The target is a bacterial plasmid stabilization system protein.

Target sequence: MDIEFSRSAAKFLQSADRPTCERIKAGILGLMQQPPIGDIKVLQGWKPASCRLRIEKYRVVYSYLQRENGETYLYIRDIGARDGIYK

Starting antibody Fv, heavy (HC) and light (LC) chains each numbered sequentially: VH: EVQLVQSGAEVKKPGESLKISCKGSGYDLFFRSIGWVRQMPGKGLEWMGVISVYNSKTRYSPSFQGQVTISADKSISTAYLQWSSLKASDTAMYYCARGLVITRDGDGENEFDVWGKGTTVTVSS VL: QSVLTQPPSASGTPGQRVTISCSGSSSNIGSNNVYWYQQLPGTAPKLFIYRNNERASGVPDRFSGSKSGTSASLAISGLRSEDEADYYCAADDSRKRVFVFGTGTKVTVL

In silico complex, binder last:
């Protein structure tokens, strides 16, 4: 499964300290499993349909999206601290 | 601080092989792209290709397709540029540069926000 | 093959405005974001402009980018001696599926 990032999510990973980056990386790789693993909740009312992965004090907002050829990929919409990510 | 550390200058003869490296320091390149850019003496910048480190997916300029190999080792945050048989015309400066992993629209893969200092390659008899 | 065409040089006195053109095609500049890189003498390039007109971190606001049709422009207002460098536009080419740099422009401060 391919993965794509929003610009803000990519830049968050750039700025995080190494232990935080490693935990977020492991969590995101868990979302690529079938079935996905992690502390996951569906976000009500989001379009496209989105979920949140919790990693300690951080949240990863993501969706599974389709390419024109029908291939599914993981889209990381945002990464941030709990209060900052849901604005 | 994030840096790209490139391997040292190389002096080679035509026909020899070469593999130069580009290592991320202070940051894991796992979710990043690494591009390779050639600059011949007194000339402009030439895009050679780009690799997404986590899955090793590559794109090459047609001018360099089949002439070089771009690869990565995600376990040590390192990308490589490699020739099986050098030519005198390969004499140039070679930069690596960090982009973003492919965004939804392919935007940012070649948005090179951090550059290595370059590796000088001299190929002469 | 694909080349973005720039004037080979541009010059101005301190305080003047200098513009650098970048000419491409519908498959590159016409369809894709334009980047600008500054290369000071003897150094690696540095990202100055991305997404046509957005400044990279630490880039002074006297640098501005724009795009119209298949052409792009970098403007330097209030020219300063430290702006003396080579400048390259760049863009993806969607038809050829490559990234291309422009031919480069040497800016001289008189």
């Amino acid at each position: 499964m391919d993965i794509e990032f929003s610009r803000s999510a990519a830049k968050f990973l750039q700025s995080a300290d190494r232990p935080t980056c490693e935990r977020i990386k492991a969590g995101i790789l868990g979302l690529m499993q079938q079935p996905p693993i992690g502390d996951i909740k569906v976000l009500q009312g989001w379009k496209p349909a989105s979920c949140r992965l919790r990693i300690e004090k951080y949240r990863v907002v993501y969706s599974y999206l389709q390419r024109e050829n029908g291939e599914t990929y993981l889209y990381i919409r945002d990464i941030g601290a709990r209060d900052g990510i849901y604005k | 601080e994030v840096q790209l550390v490139q391997s040292g200058a190389e002096v080679k003869k035509p026909g020899e092989s070469l593999k130069i490296s580009c290592k991320g320091s202070g940051y894991d390149l796992f979710f990043r792209s690494i591009g390779w850019v050639r600059q011949m003496p007194g000339k402009g910048l030439e895009w050679m290709g780009v690799i997404s480190v986590y899955n090793s997916k590559t794109r090459y300029s047609p001018s360099f397709q089949g002439q070089v190999t771009i690869s990565a080792d995600k376990s040590i945050s390192t990308a490589y540029l490699q020739w099986s048989s050098l030519k005198a015309s390969d004499t140039a400066m070679y930069y690596c540069a960090r982009g973003l992993v492919i965004t939804r629209d392919g935007d940012g893969e070649n948005e090179f926000d951090v550059w290595g200092k370059g590796t000088t390659v001299t190929v002469s008899s | 093959q694909s080349v973005l065409t720039q004037p080979p040089s541009a010059s101005g006195t301190p305080g003047q405005r200098v513009t650098i053109s970048c000419s491409g095609s519908s498959s590159n500049i016409g369809s894709n974001n334009v980047y600008w890189y500054q290369q000071l003498p003897g150094t690696a390039p540095k990202l100055f402009i991305y997404r046509n007109n957005e400044r990279a971190s630490g880039v002074p606001d006297r640098f501005s980018g724009s795009k119209s049709g298949t052409s792009a422009s970098l403007a330097i207002s209030g020219l300063r001696s430290e702006d003396e460098a080579d400048y390259y536009c760049a863009a993806d080419d969607s038809r050829k599926r490559v990234f291309v740099f422009g031919t480069g422009t040497k800016v001289t401060v008189l």

All structures and outcomes here were predicted by computation, and none was measured.

Introduced into the binder, HC p.Arg32Asp left the predicted affinity about the same. This CDR-H1 position only grazed target Gln14, whether as arginine or aspartate. Elsewhere, HC Gly99 gained a backbone hydrogen bond to target Gln14 and HC Leu100 met target Ala10, but HC Asp28 came near the like charge of target Glu22, perhaps offsetting those gains. The starting design remained the parent, the best design so far and the basis for the next step.

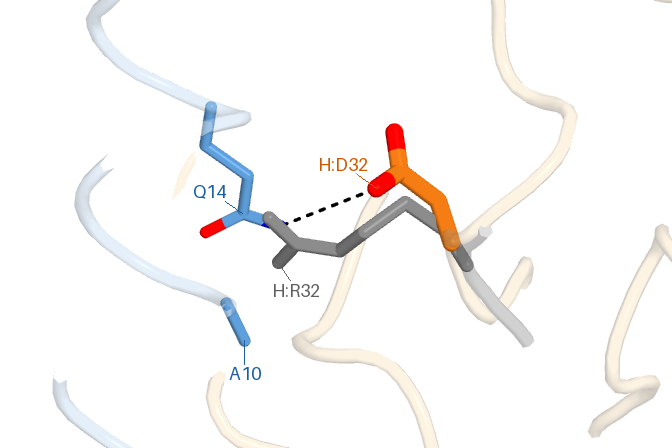
HC p.Arg32Asp is shown with target Ala10 and Gln14, the old side chain in gray, the new in orange and target residues in blue. Each close-up shows one of several predicted models, with close polar atoms joined by dashes; the discussion ignores those that don't recur across predictions.

Predicted binding after HC p.Leu100Asp was reduced. The CDR-H3 leucine had rested against target Arg7, whereas the aspartate variant could not be placed reliably on the target. An acid might seem a natural partner for arginine, but the result suggested that nonpolar contact mattered more here. The parent was kept.

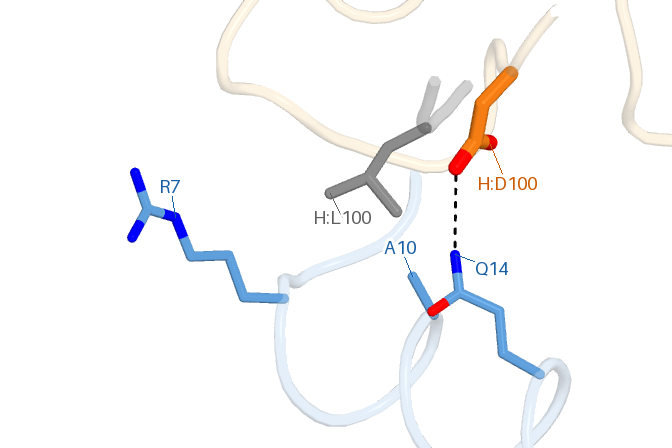
HC p.Leu100Asp is shown with target Arg7, Ala10 and Gln14.

Carrying HC p.Val101Pro, the modelled complex appeared more stable than the parent. Valine had leaned on target Phe5, and proline kept that contact while also reaching target Ala10. Its ring may have fitted this nonpolar patch better while restraining the CDR-H3 backbone. This variant became the parent.

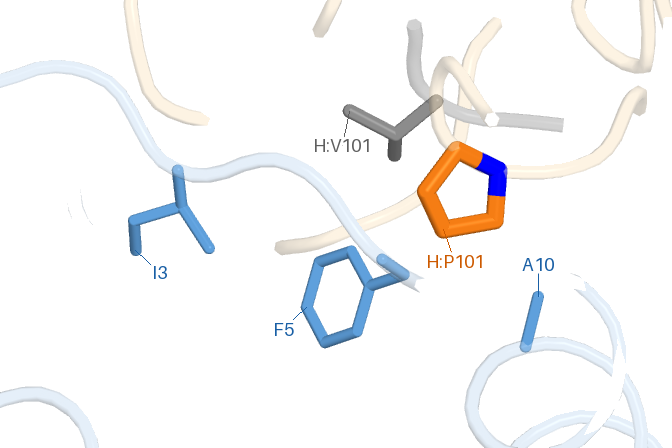
HC p.Val101Pro is shown with target Ile3, Phe5 and Ala10.

The pair HC p.Asn110His/LC p.Asn32Gly was predicted to be an improvement. Neither position, in CDR-H3 and CDR-L1 respectively, touched the target consistently before or after, although HC Leu100 gained contact with target Ala10. The benefit may have been indirect, through loop shape, and could not be assigned to either substitution. Both were carried forward.

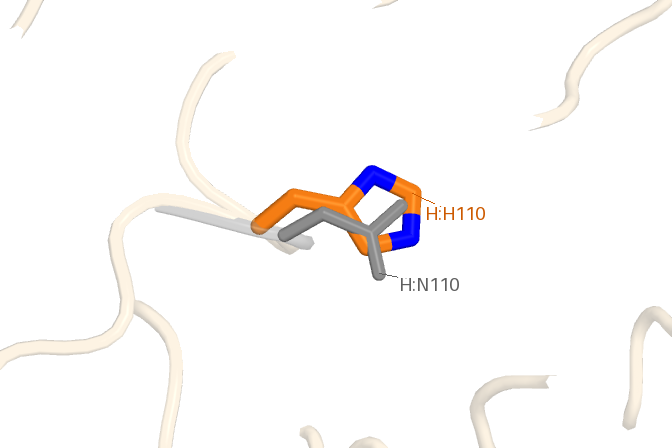
HC p.Asn110His is shown, with no target residue near enough to draw.

With LC p.Tyr50Asp, the binder's predicted hold on the target was essentially unchanged. The framework tyrosine had only brushed target Arg7 and Lys11. Aspartate formed a salt bridge with that arginine, but HC Leu100 lost its contact with target Ala10. A new charge pair thus brought no net gain, and the parent stayed.

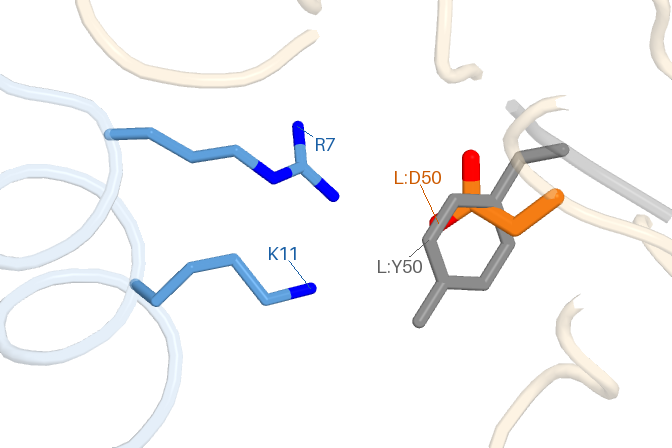
LC p.Tyr50Asp is shown with target Arg7 and Lys11.

Introduced together, HC p.Asp28Tyr/p.Phe31Lys severely compromised the predicted affinity. In CDR-H1, HC Asp28 had formed a salt bridge with target Lys25, while HC Phe31 had nestled among target Ile3, Phe5, Lys25 and Ile28. No dependable binding arrangement emerged for the variant. Removing the salt bridge and putting a positive charge into a largely hydrophobic patch could both have hurt, but their effects were not separated. The pair was discarded.

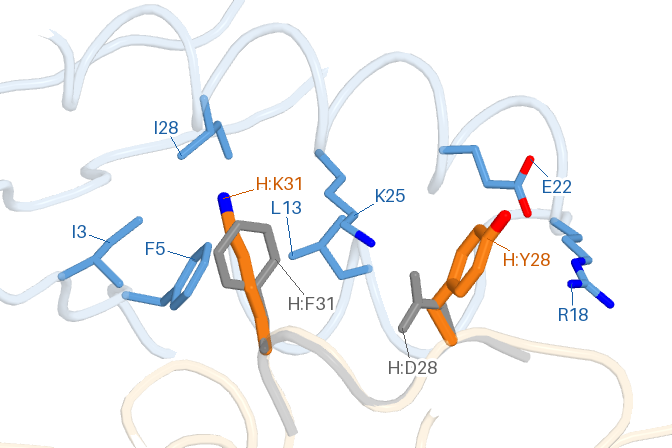
HC p.Asp28Tyr/p.Phe31Lys is overlaid on the parent's pose, with target residues including Ile3, Phe5, Lys25 and Ile28.

Computed binding after LC p.Tyr50Gln was about the same. Like tyrosine, glutamine merely skimmed target Arg7 and Lys11, consistent with a peripheral position. A salt bridge appeared between LC Glu54 and target Arg7 without evident benefit, and the parent was retained.

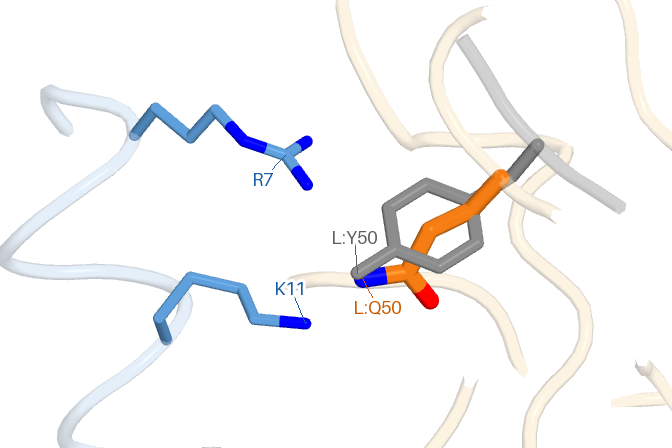
LC p.Tyr50Gln is shown with target Arg7 and Lys11.

Carrying HC p.Arg32Asp, now tried on the current parent, the modelled complex appeared more stable. Where arginine had hardly reached target Gln14, aspartate this time made a hydrogen bond to it. That glutamine also gained contacts with HC Tyr27 and HC Arg98 and a hydrogen bond with the HC Gly99 backbone, while losing its contact with HC Leu100 and its hydrogen bond with HC Asp113. The substitutions accepted since the first step had perhaps repositioned the loops, so a once neutral change had been worth revisiting. It was carried forward.

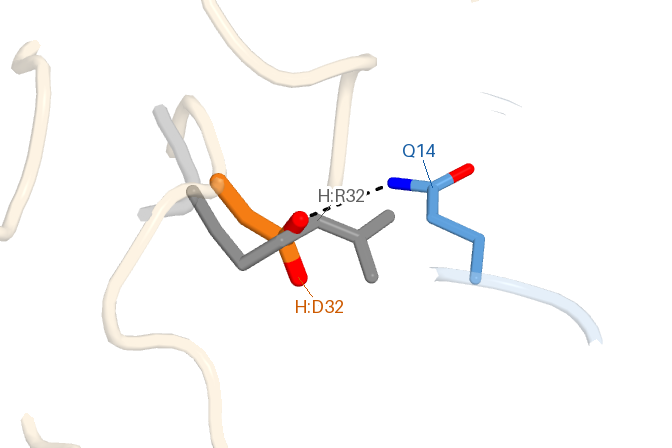
HC p.Arg32Asp is shown with target Gln14.

HC p.Tyr54His was predicted to be a setback. The CDR-H2 tyrosine had both lain against target Ile3 and hydrogen-bonded to its backbone. Histidine kept the contact but lost the bond, probably because it could not reach as far as the tyrosine hydroxyl. Tyrosine stayed.

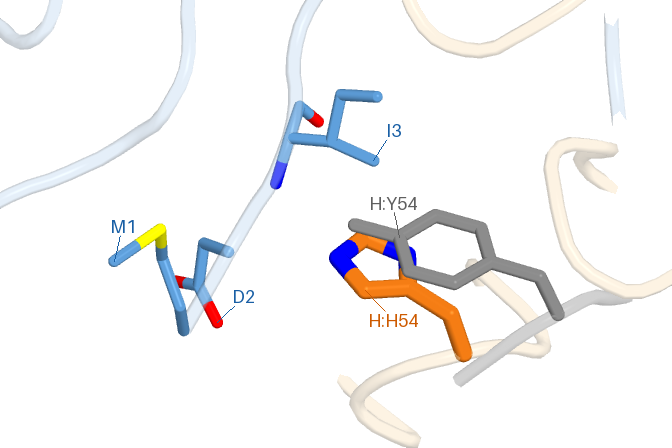
HC p.Tyr54His is shown with target Met1, Asp2 and Ile3.

With HC p.Asp32Phe/p.Ile102His/p.Glu109Asp, the binder's predicted hold tightened. HC Phe32 traded the aspartate's hydrogen bond for packing against target Leu13 and Gln14. In CDR-H3, HC His102 preserved the isoleucine's main-chain hydrogen bond with the target Phe5 backbone, and HC position 109 still had no consistent contact. HC Tyr27 gained a hydrogen bond to the target Ala16 backbone and contact with target Arg18, and HC Asn55 hydrogen-bonded to target Asp2. Meanwhile, target Gln14 lost its links to HC Tyr27, Arg98 and Gly99. An aromatic ring covering the target helix was a plausible contributor, though no substitution was tested alone. All three entered the parent.

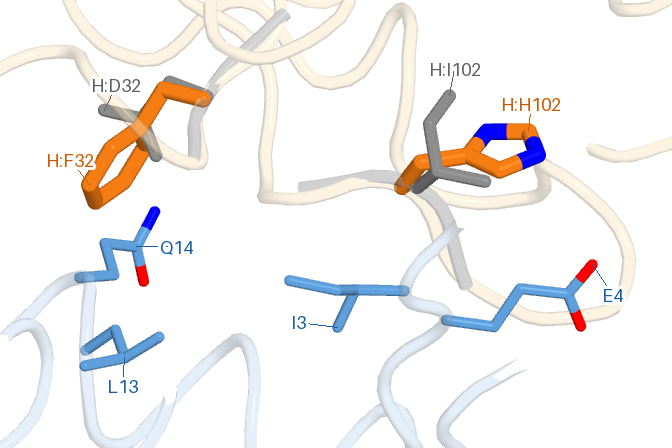
HC p.Asp32Phe/p.Ile102His is shown with target Ile3, Glu4, Leu13 and Gln14.

Introduced into this parent, HC p.Tyr27Ser roughly conserved the predicted affinity. The CDR-H1 tyrosine had hydrogen-bonded to the backbone of target Leu13 and Ala16 and rested against target Arg18 and Cys21. Serine kept only a glancing contact with that arginine. The contacts did not explain why so much could be lost so cheaply, and the parent stayed.

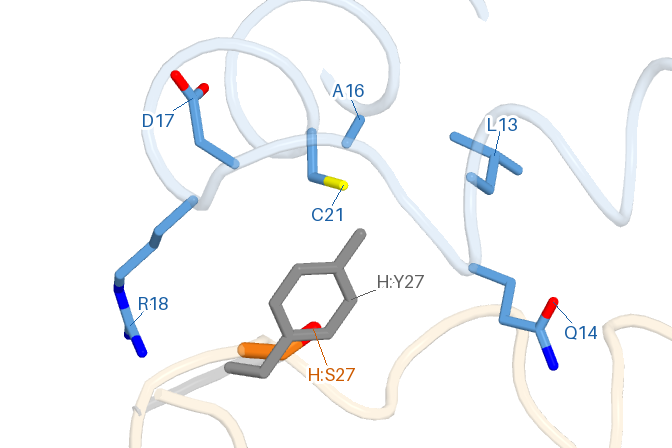
HC p.Tyr27Ser is shown with target residues including Leu13, Ala16, Arg18 and Cys21.

Predicted binding after HC p.Tyr27Thr/p.Tyr54Lys/p.Glu111Asp was greatly reduced. HC Thr27, like serine before it, only grazed target Arg18. HC Lys54 still touched target Ile3 but lacked the hydrogen bond to its backbone. In CDR-H3, HC Glu111 had formed salt bridges with target Arg7 and Lys11, and the shorter aspartate kept only the former. HC Asp107 gained a salt bridge to target Arg7, while HC Asn55 lost its bond to target Asp2. The earlier single substitutions made HC positions 54 and 111 likelier culprits than 27, without proving it. The set was discarded.

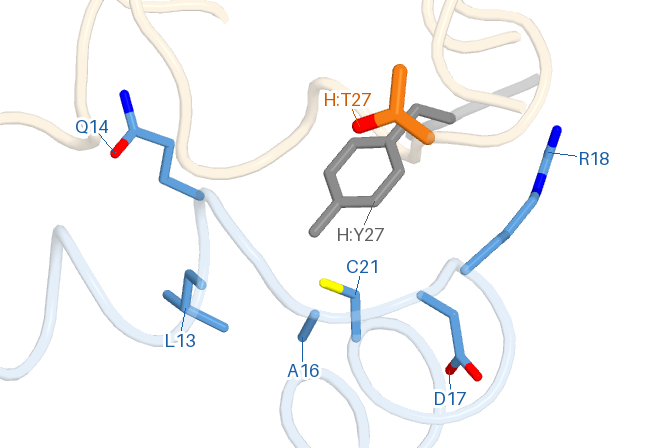
HC p.Tyr27Thr is shown with target residues including Leu13, Ala16, Arg18 and Cys21.

Carrying HC p.His102Ala, the modelled complex appeared about as stable as the parent. The hydrogen bond with target Phe5 joined backbone to backbone and persisted with isoleucine, histidine and alanine alike, which probably explained the tolerance. Histidine was retained.

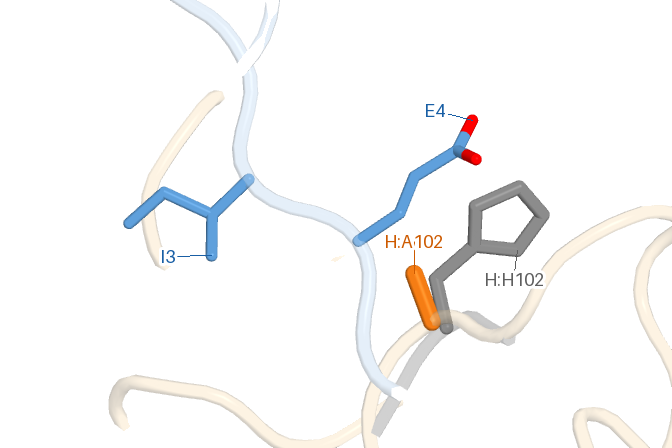
HC p.His102Ala is shown with target Ile3 and Glu4.

HC p.Leu100Phe was a predicted setback. Leucine had by now settled against target Ala10, Lys11 and Gln14. Phenylalanine kept these contacts and added target Arg7, and LC Tyr50 gained a hydrogen bond to target Lys11. However, HC Glu111 lost its salt bridge to that lysine, and HC Asn55 lost its bond to target Asp2. The larger ring may have disturbed more than it added, and leucine stayed.

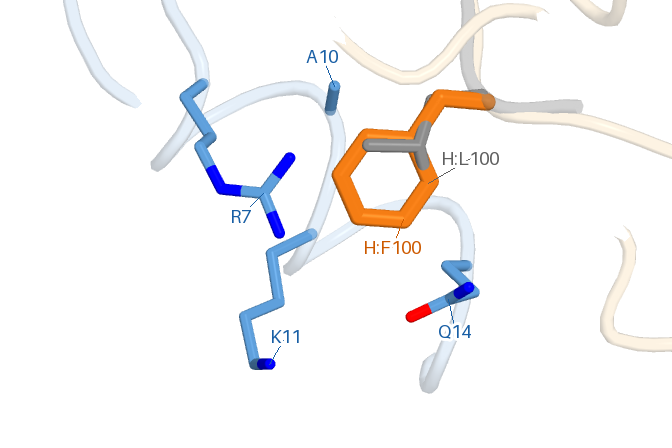
HC p.Leu100Phe is shown with target Arg7, Ala10, Lys11 and Gln14.

With HC p.Arg104Val/LC p.Tyr50Leu, the binder's computed hold was about unchanged. In CDR-H3, valine lay against target Tyr75 as arginine had, suggesting that this contact needed no charge. LC Leu50, like the tyrosine, scarcely reached target Arg7 and Lys11. HC His102 gained contact with target Glu4, but the parent was kept.

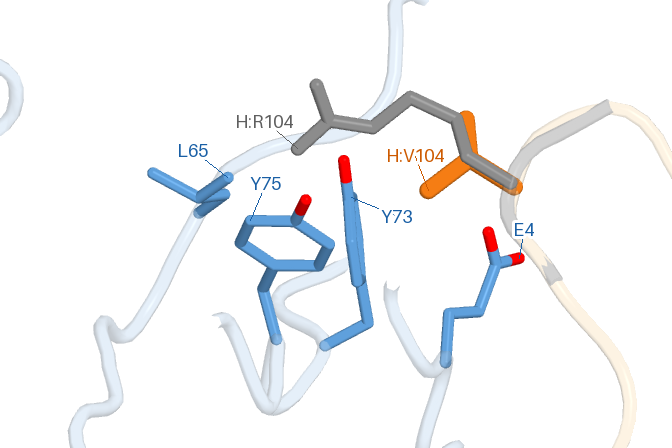
HC p.Arg104Val is shown with target Glu4, Leu65, Tyr73 and Tyr75.

The best design overall carried HC p.Arg32Phe/p.Val101Pro/p.Ile102His/p.Glu109Asp/p.Asn110His and LC p.Asn32Gly. It was predicted to bind far better than the starting design, and its interface was modelled with confidence.

Final sequence: VH: EVQLVQSGAEVKKPGESLKISCKGSGYDLFFFSIGWVRQMPGKGLEWMGVISVYNSKTRYSPSFQGQVTISADKSISTAYLQWSSLKASDTAMYYCARGLPHTRDGDGDHEFDVWGKGTTVTVSS VL: QSVLTQPPSASGTPGQRVTISCSGSSSNIGSGNVYWYQQLPGTAPKLFIYRNNERASGVPDRFSGSKSGTSASLAISGLRSEDEADYYCAADDSRKRVFVFGTGTKVTVL

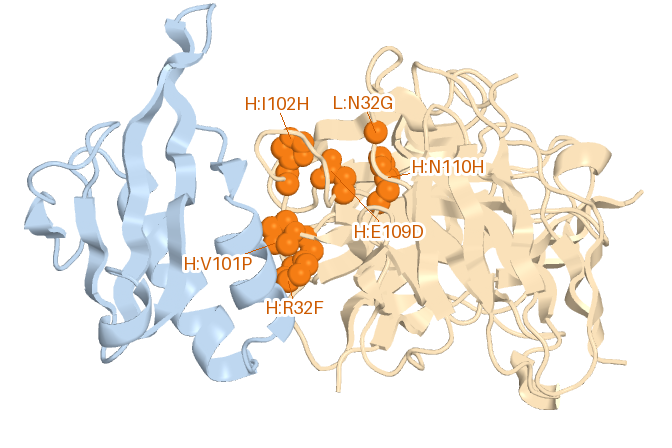
The whole final complex is shown with the target in pale blue, the binder in pale orange and side chains that differ from the start as orange spheres.

Against this target, the predictions favored a heavy-chain interface with a nonpolar center. HC Phe30 and Phe31 covered the patch formed by target Ile3, Phe5, Lys25, Ile28 and Leu29, and HC Pro101 fitted against target Phe5, Ala10 and Leu13. Leucine suited HC position 100 better than an acid or a larger ring, and phenylalanine at HC position 32 was favored as part of a combination. Polar links surrounded this center: HC Tyr54 and the main chain of HC residue 102 bonded to the target backbone, while the acidic HC Asp28 paired with target Lys25, and HC Glu111 with target Arg7 and Lys11.

The predictions argued against aspartate or phenylalanine at HC position 100 and against losing the HC Tyr54 hydrogen bond. From combined substitutions only, they also cautioned against a charge at HC position 31, removing HC Asp28 or shortening HC Glu111. HC positions 27, 102 and 104 and LC position 50 appeared more permissive, and an added salt bridge or a bigger side chain was no guarantee of tighter predicted binding.